The target is a STAS domain-containing protein from a Calditrichota bacterium.

Target sequence: MEFSYHQTGEVVQVKICGEVGQENIPELMKQMRLLLTKDFREVVFDLTEVPGITSAMIGKFLMFYKNTAARGIRMRIKGVNKGIYGYFQTLRINELFPVEP

Starting antibody Fv, with its heavy chain (HC) and light chain (LC) each numbered sequentially: VH: DVQLQESGPSLVKPSQTLSLTCSVTGDSISKKRWSWIRKFPGNRLEYMGYVSSEGNTFYNPSLKSRISITRDTSKNQYYLDLNSVTTEDTATYYCANGRGFYWGQGTLVTVSA VL: DIVLTQSPATLSVTPGNSVSLSCRASQSVIEALHWYQQKSHESPRLLIKYADILESGIPSRFSGSGSGTDFTLSINSVETEDFGMYFCQQGYKEPFTFGGGTKLEIK

Modelled complex:
């Protein structure tokens, strides 16, 4: 898993690439904690290069959403494949924050 | 596997522009962030800058406006241009993936009259 | 810029013994601290990312610890292939910066 970000003004673009499995959770959590120390008003996760997502990882995105919402930070996800999109719709995650294919 | 290979001149005269190419194989450069890092004589490392997957750039302020990082996604290459070089720019130049986690082989560039 | 100070500058060790290398940041980098090994005529190799996550393929005798400003790379039972330079790097705030290095050499 690769996790990188770039901030432009008040917007942080985060790109996640490669396989994202249970073994990647510790690194993901550390990177998410690091992001929350930064000064921004919107975060956009680009999952274009992510072939699949686990329920544990969905849980980490939900925890991150709660932290950003508590700080008045907007969150959205883009670039999800059909499988991930359908999974987010089934769990009604797209009702919490925007999720786009 | 992703591989990075630096190429360019090994000798550049003072006041000229140092131009290097990083050729990437095994991945598309449009998907990730790509960096330039240099190592001076005496083991001092300097992070020079990057180009993001979106094409945005970051440049180390220590290089002021002398640095430019560009890419050509059709060739799967990205480039370093360093203007107005002096002998203090003599270093081994590395291209690198991500935050500098995975490095190319490195190329020594000497700036000398 | 965030200054990283590595100590000691040189560390002499007999193979089989254990060592610890220090990296101190001029301000908190939280856990965004990475460790590299560089042997003569080689490119730097990532050992540890985000203070304590061992990179895939790196022997388990390497470990990292710390957060904030104080970080340690530990090598249990040093082997002959471990001799070389070790650098820390912060990835918290641009420009990212490196420490001055610690040379690990045979005693």
């Amino acid at each position: 898993m690769e996790f990188s970000y770039h901030q432009t003004g008040e917007v942080v673009q985060v790109k996640i690439c490669g396989e994202v499995g249970q073994e990647n959770i510790p690194e993901l959590m550390k990177q998410m904690r690091l992001l929350l120390t930064k000064d921004f008003r919107e975060v956009v996760f680009d999952l274009t290069e992510v072939p699949g997502i686990t329920s544990a990882m969905i849980g980490k995105f939900l925890m991150f959403y709660k932290n950003t919402a508590a700080r008045g930070i907007r969150m959205r996800i883009k670039g999800v494949n059909k499988g991930i999109y359908g999974y987010f719709q089934t769990l009604r995650i797209n009702e919490l924050f925007p999720v786009e294919p | 596997d992703v591989q990075l290979q630096e190429s360019g001149p090994s000798l550049v005269k003072p006041s000229q522009t140092l131009s290097l190419t990083c050729s990437v194989t095994g991945d598309s450069i449009s998907k990730k962030r790509w960096s330039w890092i240099r190592k001076f004589p005496g083991n001092r490392l300097e992070y020079m800058g990057y180009v993001s997957s979106e094409g945005n750039t970051f440049y180390n302020p220590s290089l002021k406006s002398r640095i430019s990082i560009t890419r050509d996604t059709s060739k799967n290459q990205y480039y370093l241009d360093l203007n107005s070089v002096t002998t203090e720019d003599t270093a081994t130049y590395y291209c690198a993936n991500g935050r500098g986690f995975y490095w190319g082989q490195g190329t020594l560039v000497t700036v000398s009259a | 810029d965030i200054v990283l100070t590595q100590s000691p500058a040189t560390l002499s060790v007999t193979p089989g013994n254990s060592v610890s290398l220090s990296c101190r940041a001029s301000q908190s980098v939280i856990e965004a601290l990475h460790w590299y090994q560089q042997k003569s005529h080689e490119s730097p190799r990532l050992l540890i990312k985000y203070a304590d996550i061992l990179e895939s393929g790196i022997p388990s005798r390497f470990s990292g610890s710390g957060s904030g400003t104080d970080f340690t790379l530990s090598i249990n039972s040093v082997e002959t292939e471990d001799f070389g330079m070790y650098f820390c790097q912060q990835g918290y705030k641009e420009p990212f910066t490196f420490g001055g290095g610690t040379k690990l050499e045979i005693k």

Every structure and every effect on binding described here is a computational prediction, not a measurement.

The first trial makes HC R33K/Y50R and LC D52T, and predicted binding is far weaker. In the starting design, HC Arg33 hydrogen-bonds to the backbone of target Tyr5, HC Tyr50 packs against and hydrogen-bonds to target His6, and LC Asp52 forms a salt bridge with target Lys30. The variant cannot be placed reliably on the target, so its contacts are unknown. The starting sequence remains the working design, the best so far and the base for the next trial.

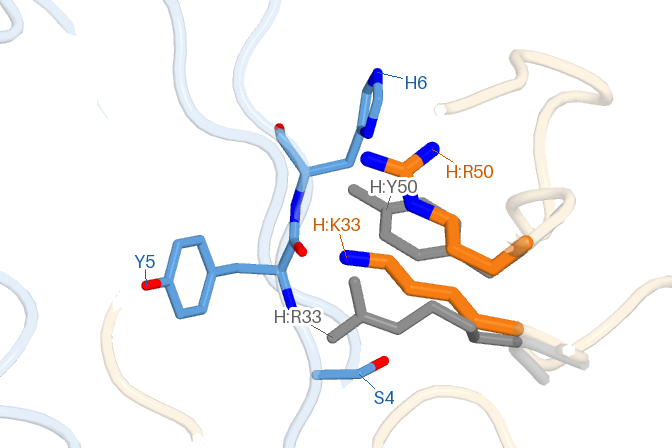
HC R33K/Y50R is overlaid on the earlier pose near target Ser4, Tyr5 and His6, with old side chains gray, new ones orange and target residues blue. Only one of the repeated predictions is pictured each time, with dashes for its possible hydrogen bonds; the description keeps to bonds found in a majority of the models.

Trial 2 pairs HC N56D with LC E31H and ranks far lower. HC Asn56 normally rests against target His6, while LC Glu31 lies along target Lys30 and pairs with Arg33. No dependable pose emerges. Removing an acid from beside two basic residues is a plausible cause, but the two mutations cannot be separated.

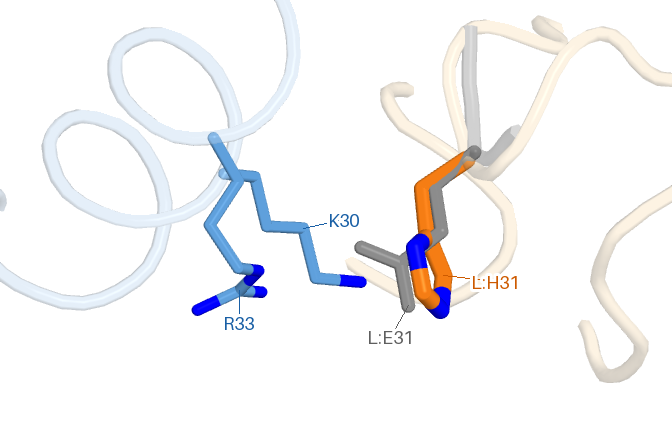
LC E31H is overlaid on the earlier pose beside target Lys30 and Arg33.

In trial 3, HC R99Y with LC V29L/I30V is predicted to be harmless but brings no gain, so it is not kept. HC Tyr99 replaces the arginine's packing against target Tyr5 with a hydrogen bond to that residue's backbone. LC position 29 still only grazes target Leu34, and the shorter LC Val30 keeps target Leu34 but loses Thr37.

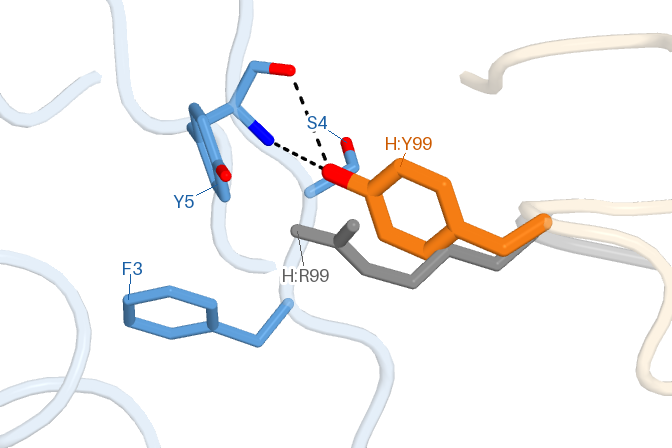
HC R99Y is shown with target Phe3, Ser4 and Tyr5.

Trial 4, HC R99I with LC Y92S, is expected to reduce affinity sharply. Besides altering the contact with target Tyr5, it removes LC Tyr92, which lies against target Leu34, Thr37 and Lys38 and hydrogen-bonds to Thr37 and, through its backbone, Lys38. Serine probably cannot cover that surface, though the modelled complex is too uncertain to confirm this.

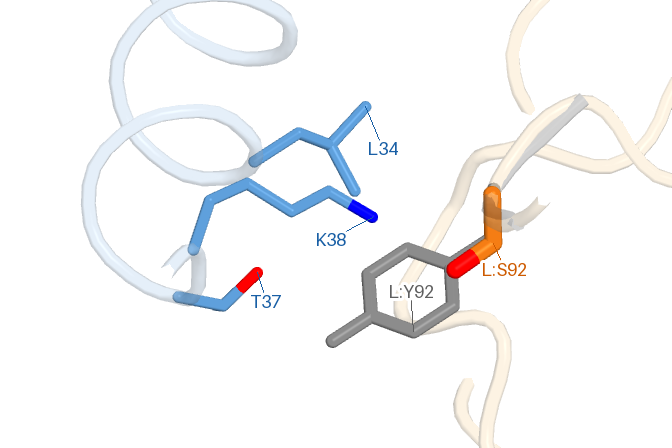
LC Y92S is overlaid on the earlier pose beside target Leu34, Thr37 and Lys38.

HC E54T and LC A32M/I53Q, in trial 5, are predicted to destabilize the complex greatly. Removing HC Glu54 could ease repulsion from target Asp46. However, LC Ala32 sits against target Leu34, where methionine may not fit, and LC Ile53 covers target Pro26, Glu27 and Lys30, which polar glutamine may do less well. There is no trustworthy pose to test these ideas.

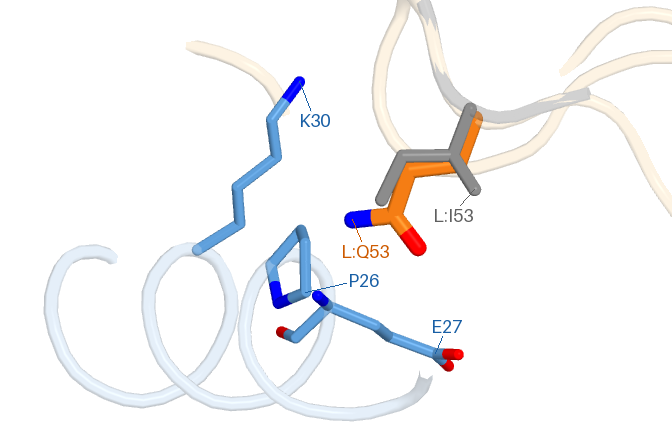
LC I53Q is overlaid on the earlier pose beside target Pro26, Glu27 and Lys30.

With HC K31Y/Y50L and LC K49W, trial 6 ranks far lower and finds no convincing placement. Two salt bridges lose their lysines: HC Lys31 to target Glu49, and the framework residue LC Lys49 to target Glu27. The ring facing target His6 also goes, and any of these losses could matter.

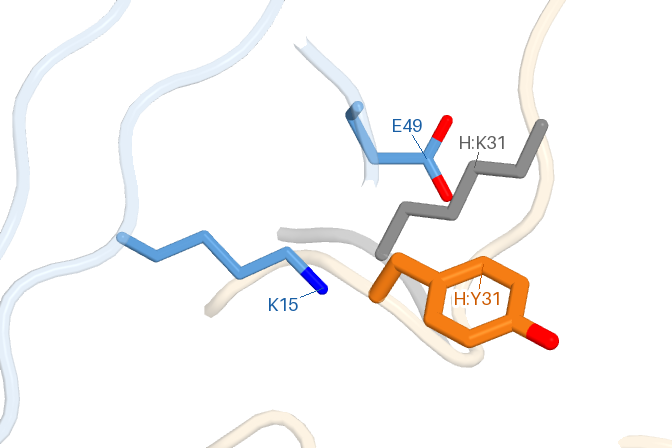
HC K31Y is overlaid on the earlier pose beside target Lys15 and Glu49.

Trial 7 introduces HC K32I/E54N, and predicted binding is much weaker. In the working design, HC Lys32 touches target Glu2 and Cys17 and forms a salt bridge with Glu2, which isoleucine cannot do. That loss may outweigh any relief near target Asp46, although the variant's pose is unreliable and removing HC Glu54 could itself be costly.

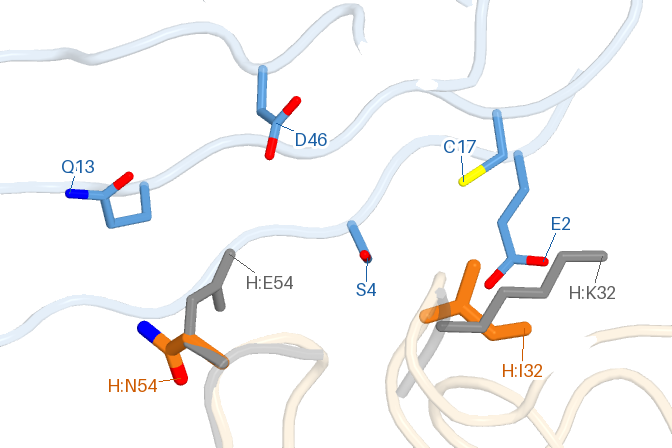
HC K32I/E54N is overlaid on the earlier pose beside target Glu2, Ser4, Gln13, Cys17 and Asp46.

Trial 8 combines HC K31Y/K32F with LC Y92L and is predicted to be very harmful. Neutral rings replace the lysines paired with target Glu49 and Glu2, and leucine has no hydroxyl to offer target Thr37. Where the new side chains would settle is uncertain.

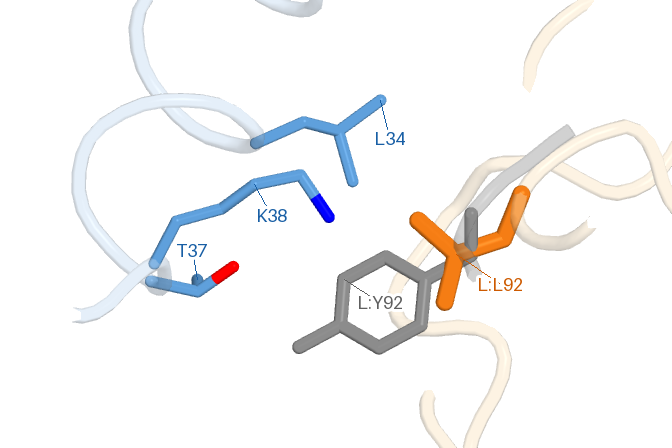
LC Y92L is shown with target Leu34, Thr37 and Lys38.

HC Y50F with LC Y92N, in trial 9, leaves predicted binding about the same, and the working design stands. HC Phe50 and HC Asn56 lose steady contact with target His6, while HC Ser53 gains packing against target Lys15. LC Asn92 gives up the tyrosine's packing and its bond to target Thr37, but keeps the backbone bond to target Lys38 and adds another hydrogen bond to it. These gains may offset the losses; evidently neither tyrosine is indispensable.

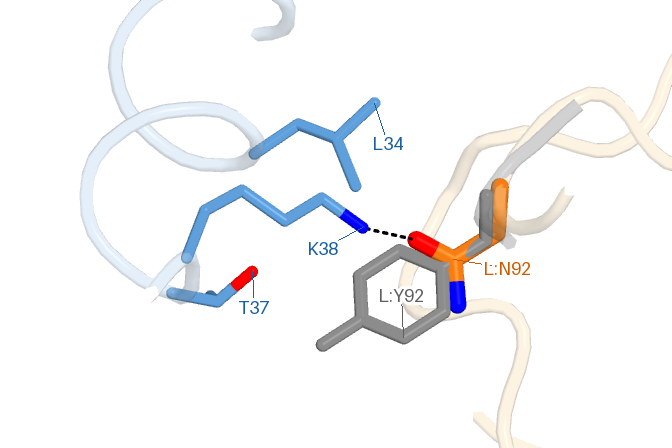
LC Y92N is shown with target Leu34, Thr37 and Lys38.

Trial 10 makes HC N56T/T57Q, which ranks far lower. HC Asn56 packs against target His6 and HC Thr57 brushes it, but neither replacement holds a lasting contact. The pose shifts, and HC Tyr50 loses its hydrogen bond to the same histidine, suggesting that this part of CDR-H2 helps seat the antibody.

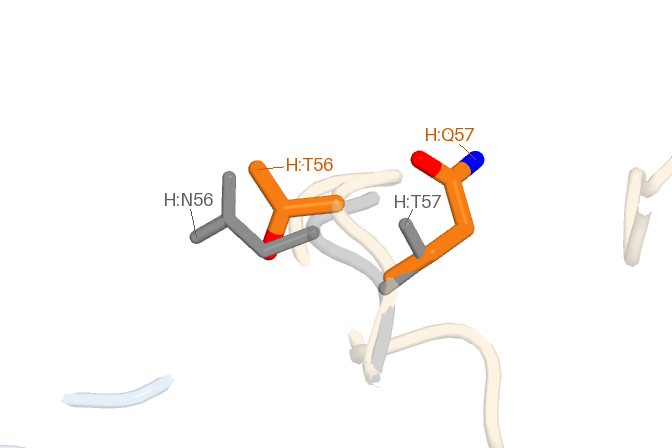
HC N56T/T57Q is shown with the old binder overlaid on the new pose and no target residue near enough to draw.

In trial 11, HC R33K/N56D/R99N is expected to enhance affinity and becomes the working design. HC Lys33 preserves the hydrogen bond to the backbone of target Tyr5. HC Asp56 only skims target His6 and Thr8, and HC Asn99 trades packing against target Tyr5 for a bond to the backbone of target Phe3. Exposed backbone along this strand may suit polar partners, though no single mutation can take the credit. HC R33K and HC N56D also appear in trials 1 and 2, so suspicion there shifts toward their companions.

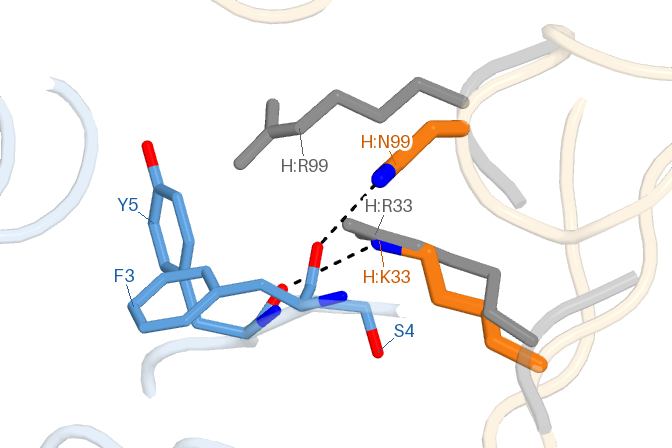
HC R33K/R99N is shown with target Phe3, Ser4 and Tyr5.

Trial 12 adds HC K31Y/S52T; predicted binding is stronger, and both mutations are carried forward. HC Tyr31 still lies against target Glu49 without the salt bridge, and HC Thr52 meets target His6 as serine does. Nearby, target Lys15 gains a hydrogen bond from HC Ser53 and a salt bridge from HC Glu54. The benefit may therefore arise indirectly, through residues that are not mutated.

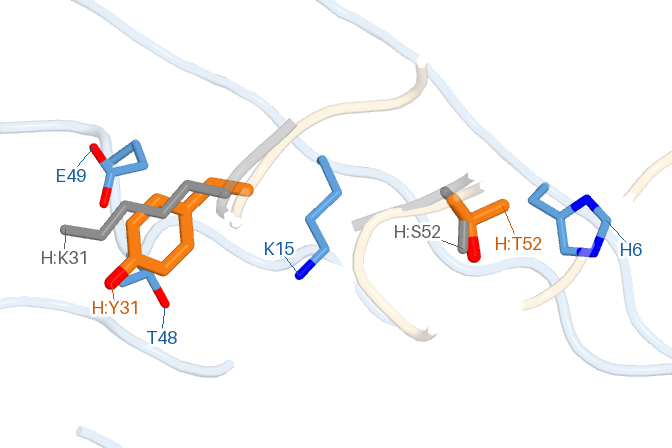
HC K31Y/S52T is shown with target His6, Lys15, Thr48 and Glu49.

HC K32H/N97R/N99L, in trial 13, is predicted to destabilize the complex and is dropped. HC His32 stays against target Glu2 and Cys17 but loses the salt bridge to Glu2, which HC Arg97 now forms. HC Leu99 loses the bond to target Phe3. The relocated bridge apparently does not compensate, even with HC Lys33 newly touching target His6 and HC Glu54 clear of target Asp46.

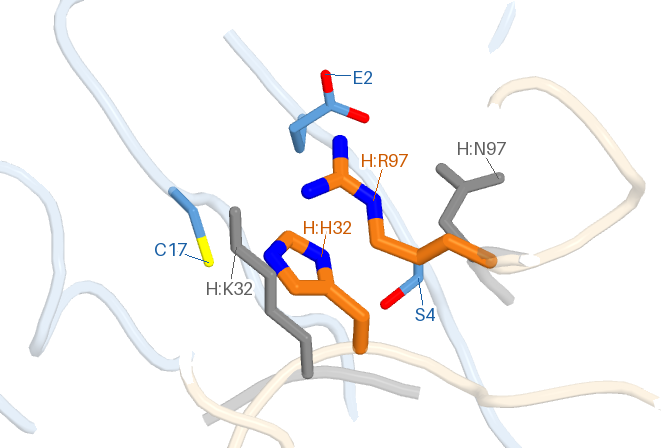
HC K32H/N97R is shown with target Glu2, Ser4 and Cys17.

Trial 14, HC K33F/T52S/F101G, ranks lower. HC Phe33 spreads over target Ser4, Tyr5 and His6, but its ring cannot make the lysine's hydrogen bond. HC Ser52 keeps target His6, and HC Gly101 loses a faint contact with target Glu27. The bonds from HC Ser53 and Glu54 to target Lys15, and from HC Asn99 to target Phe3, also disappear. Extra packing seems a poor exchange for these polar interactions.

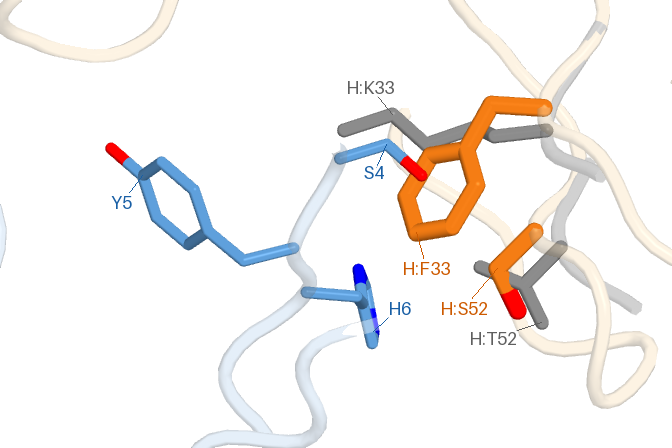
HC K33F/T52S is shown with target Ser4, Tyr5 and His6.

In trial 15, HC Y50G with LC D52M/Y92K is expected to reduce affinity greatly, and no credible pose results. Glycine removes the ring beside target His6, methionine cannot form a salt bridge with target Lys30, and the new lysine may repel target Lys38. As in trial 1, HC Tyr50 and LC Asp52 change together, so their roles remain entangled.

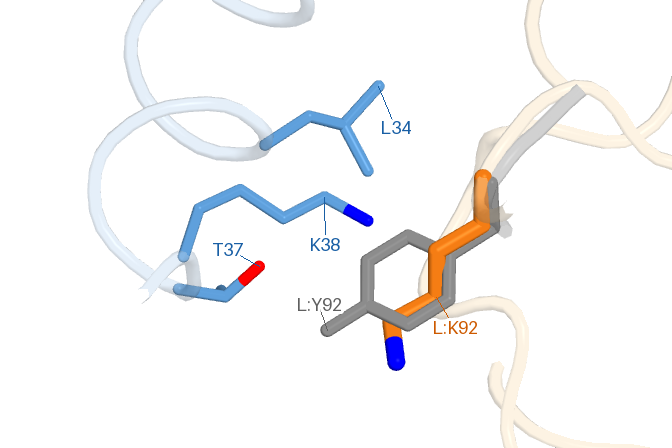
LC Y92K is overlaid on the earlier pose beside target Leu34, Thr37 and Lys38.

Trial 16 makes HC Y31K/F101V and LC Y50L, a set that is predicted to be helpful and enters the working design. HC Lys31 regains its salt bridge with target Glu49, and its backbone bonds to target Lys15. HC Val101 makes no persistent contact. LC Leu50 retains packing against target Glu27, Lys30 and Gln31 and a backbone bond to Lys30, but loses Leu34 and the hydrogen bond to Gln31. The bonds from HC Ser53, Glu54 and Asn99 vanish here too, so the contacts do not fully explain the gain, and those losses alone are unlikely to explain trial 14.

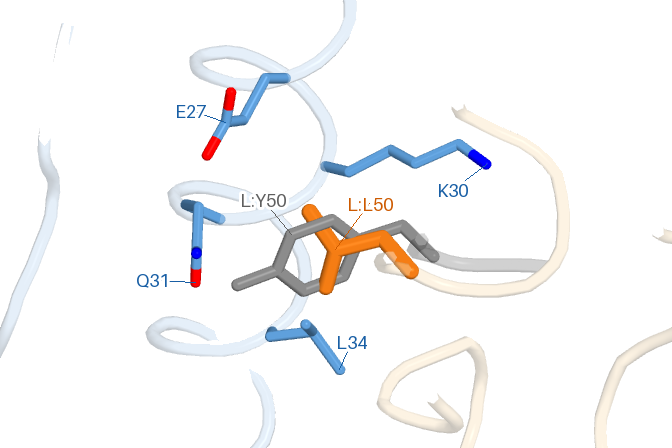
LC Y50L is shown with target Glu27, Lys30, Gln31 and Leu34.

With HC K32S and LC L50Y/Y92M, in trial 17, predicted binding is far weaker. HC Ser32 scarcely reaches target Glu2 and Cys17, and LC Met92 keeps only the backbone bond to target Lys38. LC Tyr50 recovers target Leu34 and HC Lys33 picks up target Ser4, but these gains appear small beside the lost salt bridge and aromatic packing.

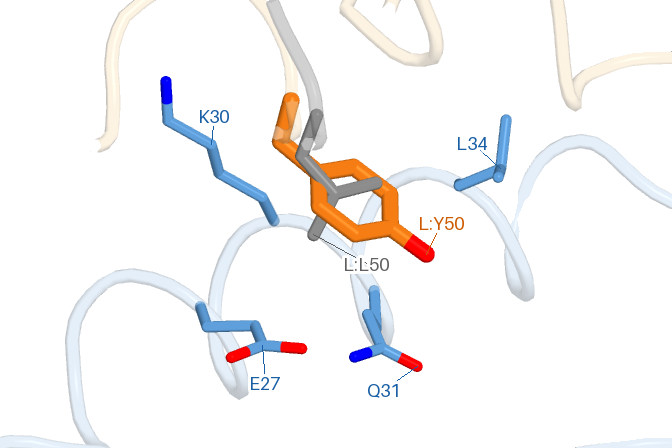
LC L50Y is shown with target Glu27, Lys30, Gln31 and Leu34.

The best design overall comes from trial 16 and carries HC R33K/S52T/N56D/R99N/F101V and LC Y50L. It ranks far higher than the start, and its interface is predicted with confidence.

Final sequence: VH: DVQLQESGPSLVKPSQTLSLTCSVTGDSISKKKWSWIRKFPGNRLEYMGYVTSEGDTFYNPSLKSRISITRDTSKNQYYLDLNSVTTEDTATYYCANGNGVYWGQGTLVTVSA VL: DIVLTQSPATLSVTPGNSVSLSCRASQSVIEALHWYQQKSHESPRLLIKLADILESGIPSRFSGSGSGTDFTLSINSVETEDFGMYFCQQGYKEPFTFGGGTKLEIK

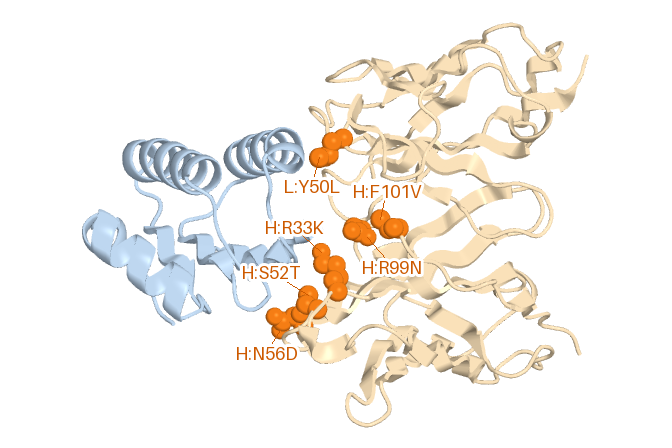
The final complex has the target in pale blue, the binder in pale orange and side chains that differ from the start as orange spheres.

Along the target's strands, the predictions favor lysines in CDR-H1: HC Lys32 for target Glu2, HC Lys33 for the backbone of target Tyr5, and HC Lys31 for target Glu49, although tyrosine also serves at HC 31. Around target His6, they favor an aromatic ring at HC 50, with small polar residues such as HC Thr52 and Asp56.

On the target's helix, they favor complementary charges: LC Glu31 and Asp52 facing target Lys30 and Arg33, and LC Lys49 facing target Glu27. Nonpolar side chains at LC 30, 32, 50 and 53 supply packing. LC Tyr92 covers target Leu34, Thr37 and Lys38, and asparagine is its only tested replacement in a design that holds its rank.

The predictions argue against removing the charges at HC 32 or LC 31, 49 and 52, losing the ring at HC 50, or giving up the hydrogen-bond donor at HC 33. Because every trial changes several residues, each of these preferences is an inference from combinations.